# Shaping a minibinder against UV radiation resistance associated protein

The binder covers a largely helical surface of the eukaryotic UV radiation resistance associated protein, where aromatic and small side chains lie among charged ones. It is a 92-residue minibinder that presents two helices to this surface. All structures and binding effects described here are computed, and none of the binders has been made or tested.

Target sequence: MGGRQRNISICGLELDSSVIKKNKDVLMENDNGNNVERLAAALGYVAHIVQLLATYFDIPLRYPVKSNNSRSYVEESTSKNSKFPLYIDHRTYVERERTRFAYAVFLLNKDIEQILNAHGLDAYGVAPHQILNNLHKFLSFSN

Starting binder sequence: SDEEEEKEEKIEELKDLLKEQILLFDILVKARKNAKKSGDKKLARDRTKFLKFMKKAFKKIAKRIKKEIEEYGLEDEELYSLLKEFEEKLKN

A model of the two together, with the target as the first chain:
């Protein structure tokens, strides 16, 4: 009975963990357009929660988050203000969009890790599928 | 000519793309090195897995760029050098 997936409830919300775990499949072009949009919406919701947590706990995120529903992004502070999308558009060089998406998810995971570390906790990891587990770990702790 | 102008625009587009992708790759390599230096074996293993996953994605964009160079008959020494650099980085 190993490997069972669960929907994770976060602040009264239930996220479809199977959609989040498909980050790898979307990045490798193993999924369809409906899952891509559902993933973008789910990540937008995660981004929103991360922003609220950072504000509530007065944590200046190392990678600022701009939640905008299914078109959210993570910023990397540089002399050039770089924005990395938490979604994949089907544009010329979709391969480029996928690498930027993967990097955005990596940065968002590091923001969640920052929140965890601020409370003496460690993240499970920054692999794409860990984002809900990391967030859930914090929310379970803070209850 | 319009055709030569289009080729030059494509060359600059691909050079910008390669520079961006190389930068992203280098950032991830550095993240793995820093995780190893920290002594946290779990973190180091996680970063190694992520870099391995990302290499697959980077190889796809490198192949796409190489195809574009061949299809458009693009000739530019910097473009060739950037692609070669990227391909070498992706080999290990």
């Amino acid at each position: 009975m190993g490997g069972r997936q669960r929907n994770i409830s976060i602040c009264g919300l239930e996220l479809d963990s199977s959609v989040i775990k498909k980050n790898k499949d979307v990045l490798m072009e193993n999924d369809n357009g409906n899952n891509v949009e559902r993933l973008a919406a789910a990540l937008g919701y995660v981004a929103h929660i991360v922003q609220l947590l950072a504000t509530y706990f007065d944590i200046p995120l190392r990678y600022p988050v701009k939640s905008n529903n299914s078109r959210s992004y993570v910023e990397e502070s540089t002399s050039k203000n770089s924005k990395f999308p938490l979604y994949i558009d089907h544009r010329t060089y979709v391969e480029r969009e996928r690498t930027r998406f993967a990097y955005a998810v990596f940065l968002l995971n590091k923001d969640i890790e920052q929140i965890l570390n601020a409370h003496g906790l460690d993240a499970y990891g920054v692999a794409p599928h860990q984002i809900l587990n990391n967030l859930h770990k914090f929310l379970s702790f803070s209850n | 000519s319009d055709e030569e102008e289009e080729k030059e625009e494509k060359i600059e587009e691909l050079k910008d793309l390669l520079k961006e992708q190389i930068l992203l790759f280098d950032i991830l390599v550095k993240a793995r090195k820093n995780a190893k230096k920290s002594g946290d074996k779990k973190l180091a293993r996680d970063r190694t897995k992520f870099l391995k996953f990302m290499k697959k994605a980077f190889k796809k964009i490198a192949k796409r760029i190489k195809k574009e160079i061949e299809e458009y008959g693009l000739e530019d020494e910097e473009l060739y050098s950037l692609l070669k650099e990227f391909e070498e980085k992706l080999k290990n």

Each design is compared with its parent, the best binder up to that point.

## Design 1

Carrying E to A at position 13 and E to F at position 20, the binder is predicted to interact far more weakly than the parent. In the parent's first helix, E13 rests against target Y93, and E20 forms salt bridges with target R96 and R100. The variant has no reliable pose. Removing a negative charge beside two arginines is a plausible cause, although the two substitutions cannot be separated.

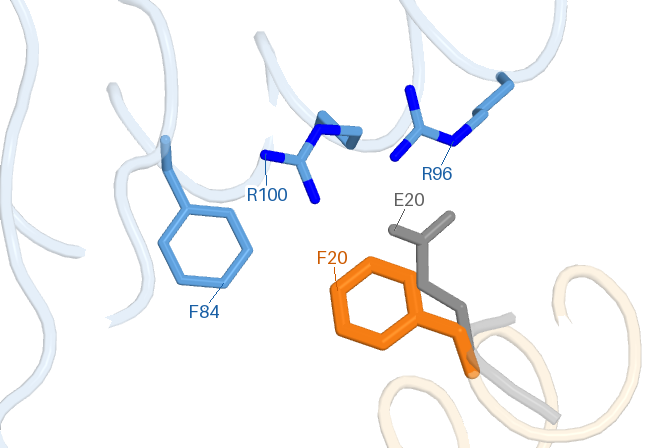
E to F at position 20, laid onto the parent's pose near target F84, R96 and R100, with the old side chain gray, the new one orange and target residues blue. These views use one predicted model apiece and draw its polar contacts as dashes; the text follows the consensus of the predictions, so the two can differ.

## Design 2

With L to Y at position 28 and F to P at position 58, predicted binding is greatly diminished. Binder L28 lies against target Y103 and F106, and binder F58 against target T99, but the variant cannot be placed with confidence. Tyrosine may crowd the aromatic patch, or proline may disrupt the second helix.

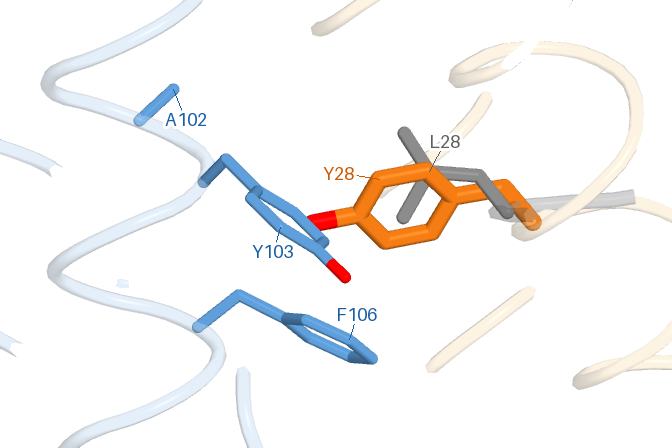
L to Y at position 28, laid onto the parent's pose near target A102, Y103 and F106.

## Design 3

Taken together, K to S at position 49 and E to T at position 68 may well tighten binding, according to the prediction. Both lie in the second helix, where position 49 makes no lasting target contact before or after. Binder E68 packs against and hydrogen bonds to target Y93, which the shorter T68 only grazes. Binder K10 also loses its hydrogen bond to that tyrosine, while binder R64 gains one to the backbone of target T92. This exchange does not clearly explain the gain. Both substitutions are carried forward.

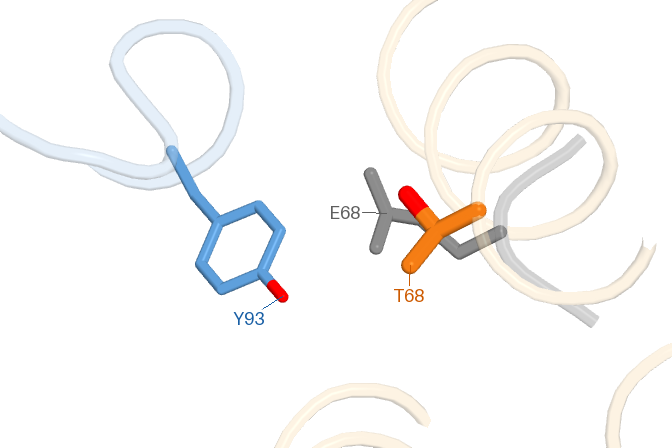
E to T at position 68, beside target Y93.

## Design 4

For F to W at position 50 with K to Y at position 60, the computed verdict is strongly destabilizing for binding. In the parent, F50 contacts target F106 and P128, and K60 hydrogen bonds to the backbone of target M28. No dependable pose emerges for the variant, perhaps because one or both bulky rings fit poorly. The parent stays.

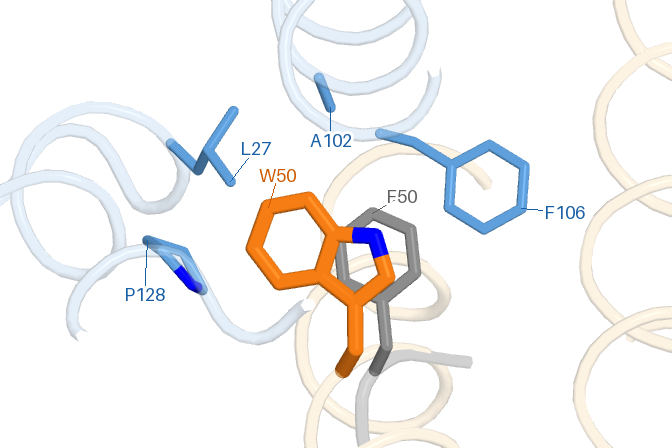
F to W at position 50, with target L27, A102, F106 and P128.

## Design 5

Carrying F to I at position 50 and K to R at position 60, the binder roughly matches the parent in predicted affinity. The smaller I50 keeps target F106 but loses P128, and R60 forms a salt bridge with target E29. As the pose shifts, binder K42 pairs with target E113 but nears the like-charged target K110. Binder L24 and I27 leave target Y103, and binder E20 releases target R100. Gains and losses appear to cancel, and neither substitution is kept.

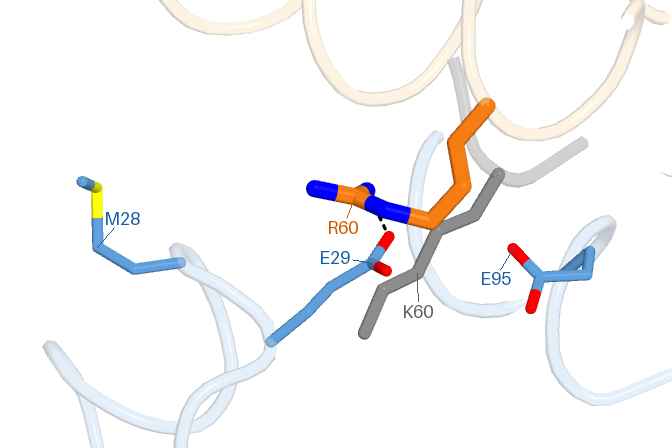
K to R at position 60, with target M28, E29 and E95.

## Design 6

In the mutant with L to H at position 14 and A to W at position 57, modelled binding falls sharply. Binder L14 packs against target Y93, whereas the more polar H14 finds no steady partner. Binder A57 only brushes target M28 and T99, while W57 lies against target M28 and E29 in a different pose. The large ring may gain its contacts by displacing the binder, though the loss at position 14 could matter as much.

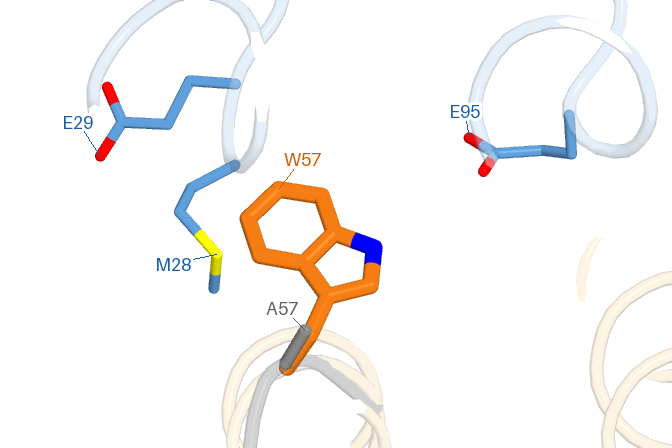
A to W at position 57 near target M28, E29 and E95, with the parent laid onto the new pose.

## Design 7

As a pair, M to T at position 54 and I to W at position 61 are expected to make binding much looser. The parent's M54 covers target T99 and A102, and its I61 meets target E95. The variant's placement is uncertain. Threonine may be too short to reach the two small target residues, and tryptophan may be too large for its site.

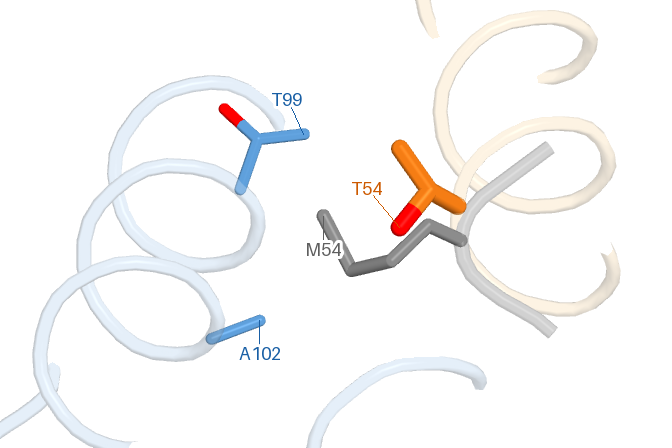
M to T at position 54, laid onto the parent's pose near target T99 and A102.

## Design 8

The change is L to F at position 28 with F to G at position 50, and the predicted verdict is severe destabilization of binding. Both original side chains touch target F106, with L28 also meeting target Y103 and F50 meeting target P128. The variant settles into no convincing pose. Glycine removes a packing ring and favors helices poorly, which could explain the result, but F28 may also contribute.

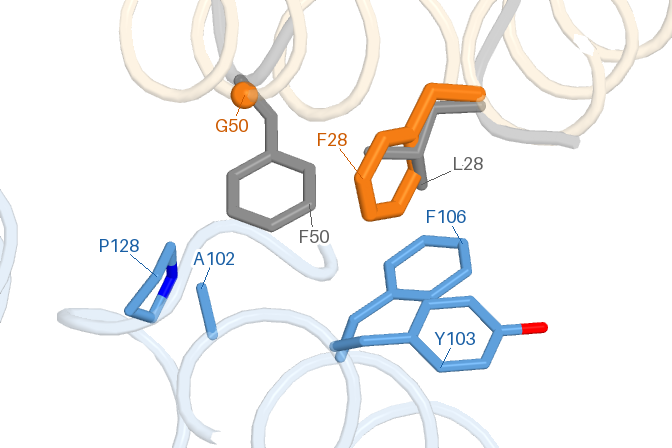
F to G at position 50 and L to F at position 28, laid onto the parent's pose near target A102, Y103, F106 and P128.

## Design 9

Carrying L to M at position 28, the binder forms a stronger predicted interaction than the parent. Leucine touches target Y103 and F106, whereas methionine keeps only Y103, and the pose shifts. Binder L24 gains target R100, binder I27 moves from target Y103 to F84, and D40 in the binder's loop forms a salt bridge with target R62. Binder E20 loses target R100, and binder R47 loses target V126. The flexible, unbranched methionine probably lets the helices settle more favorably. This substitution is carried forward.

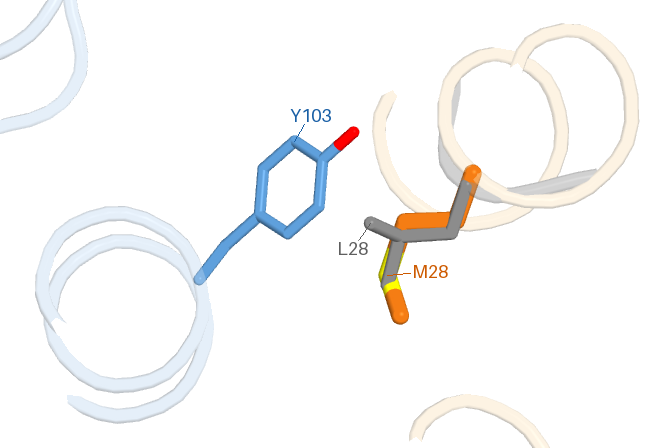
L to M at position 28 beside target Y103, with the parent laid onto the new pose.

## Design 10

With A to P at position 57, predicted binding is preserved. Alanine has no steady target contact in this parent, and proline lightly touches target L27 and T99. Binder K60 gains a salt bridge with target E29, which may offset the strain that proline usually brings to a helix. The parent is retained.

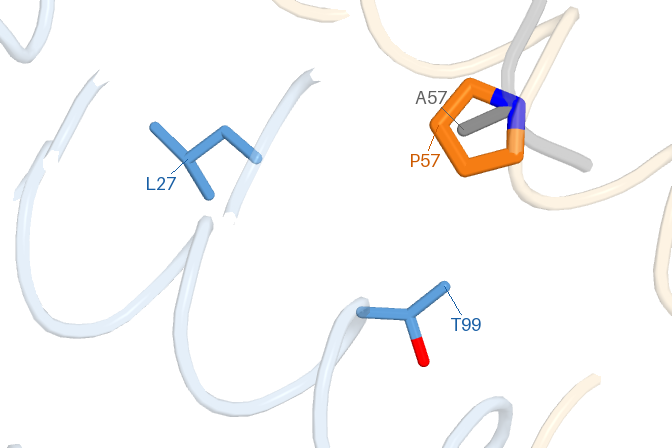
A to P at position 57, with target L27 and T99.

## Design 11

Taken alone, R to M at position 64 may well leave binding as tight as the parent's, by the prediction. Binder R64 packs against target E95 and forms a salt bridge with it, while the uncharged methionine scarcely reaches it. Binder L23 gains contact with target K80. The bridge appears dispensable or compensated, and the substitution is not kept.

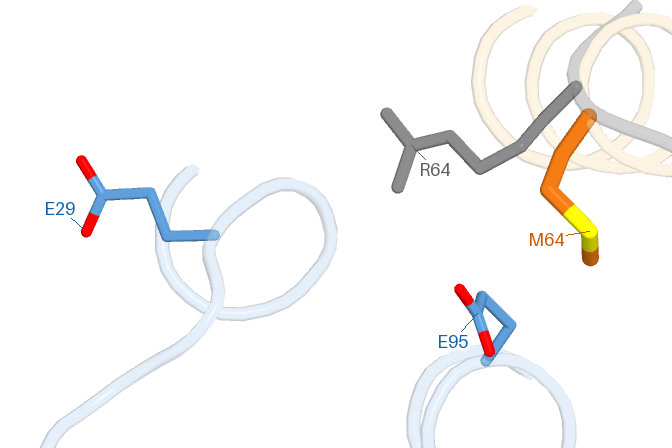
R to M at position 64, with target E29 and E95.

## Design 12

For E to D at position 20 with R to K at position 64, the computed verdict is neutral for binding. Binder D20 packs against target R96, and the salt bridge moves from that arginine to target R100. Binder K64 maintains the bridge to target E95. Conserving both charges seems sufficient, and the parent stays.

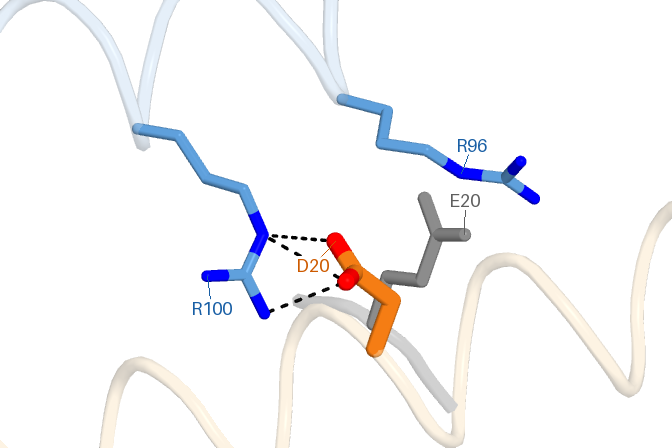
E to D at position 20, with target R96 and R100.

## Design 13

Carrying F to Y at position 53, the binder is predicted to hold the target about as well as the parent does. Binder F53 has no persistent contact in this pose, while tyrosine rests on target L27. The added contact apparently contributes little, and it is not carried forward.

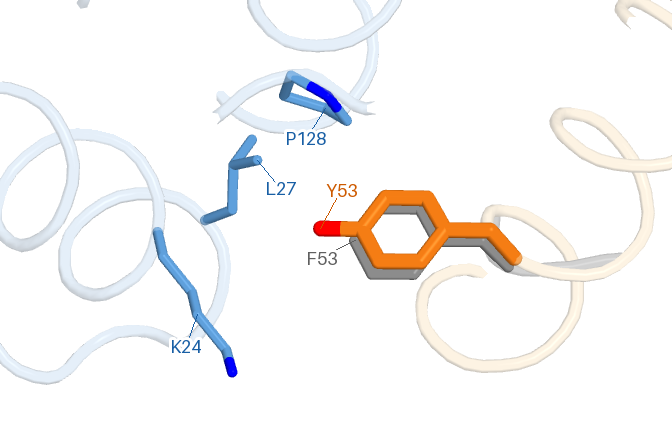
F to Y at position 53, with target K24, L27 and P128.

## Design 14

In the mutant with L to M at position 24 and K to M at position 42, computed binding is greatly diminished. Binder L24 nestles among target F84, T99, R100 and Y103, and binder K42 pairs with target E113 close to target K110. The variant lacks a trustworthy pose. Losing leucine's branched shape, the salt bridge or both may be responsible.

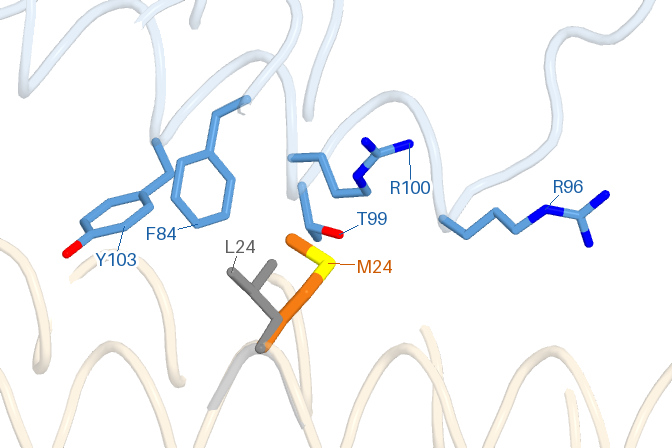
L to M at position 24, laid onto the parent's pose near target F84, R96, T99, R100 and Y103.

## Design 15

On its own, M to V at position 28 is expected to loosen binding. Valine still touches target Y103, but the pose shifts and undoes the gains of binder L24, I27 and D40 in design 9. Binder E20 regains target R100, binder I27 returns to target Y103, and binder E13 hydrogen bonds to target Y93, evidently without making up the loss. The short, branched valine seems unable to support the pose that methionine allows.

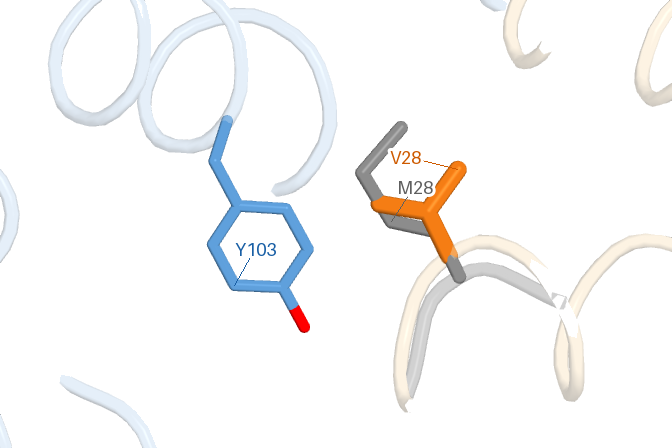
M to V at position 28 beside target Y103, with the parent laid onto the new pose.

## Design 16

For M to V at position 28 with K to V at position 60, the predicted verdict is strongly destabilizing for binding. Binder V28 keeps target Y103, with the same losses elsewhere as in design 15, and binder R47 approaches the like-charged target K110. Binder K60 skims target M28, whereas V60 packs against target E95. The drop exceeds that with V28 alone, suggesting that in this background position 60 prefers a long, positive side chain near the target's glutamates.

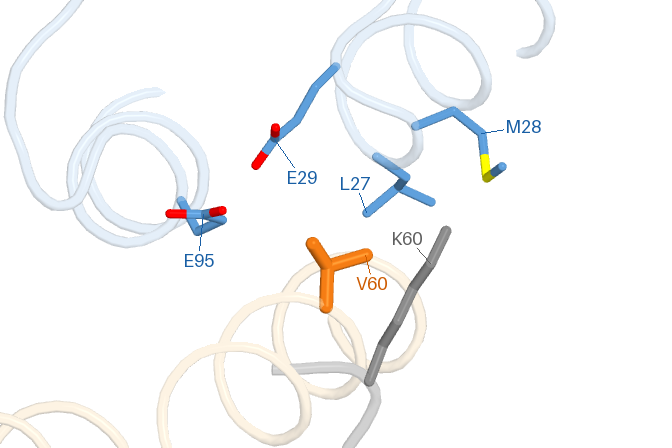
K to V at position 60, with target L27, M28, E29 and E95.

## What the target wants from a binder

The best binder is design 9, predicted to bind far better than the start. It carries L to M at position 28, K to S at position 49 and E to T at position 68.

Final binder sequence: SDEEEEKEEKIEELKDLLKEQILLFDIMVKARKNAKKSGDKKLARDRTSFLKFMKKAFKKIAKRIKKTIEEYGLEDEELYSLLKEFEEKLKN

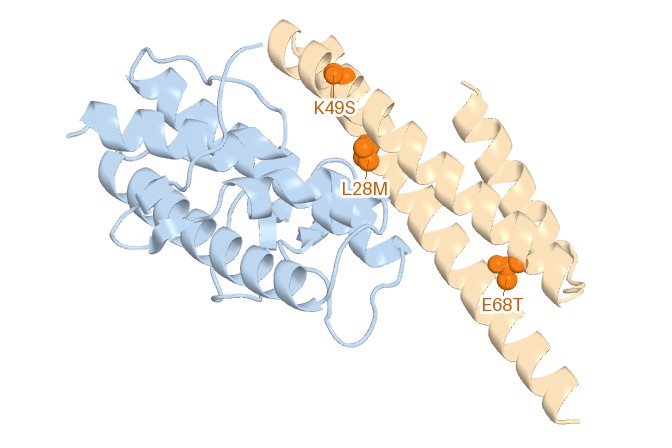
The final complex, with the target pale blue, the binder pale orange and side chains that differ from the start as orange spheres.

The predictions favor a hydrophobic center, with binder L24, I27, M28, F50, M54 and F58 covering target F84, T99, A102, Y103 and F106. The clearest preference is at position 28, where methionine outperforms both leucine and valine. Around this center, they favor complementary charges: acids at binder positions 20 and 40 for target R96 and R62, and bases at 42 and 47 for target E113 and E76. Binder D46 also pairs with target K110, and binder Q21 hydrogen bonds to target T99.

Binder positions 53, 57 and 64 tolerate the single substitutions tried. The predictions disfavor adding bulky aromatics at positions 20, 28, 50, 57, 60 and 61, or cutting F50 and M54 down to small residues, although these warnings all rest on paired substitutions.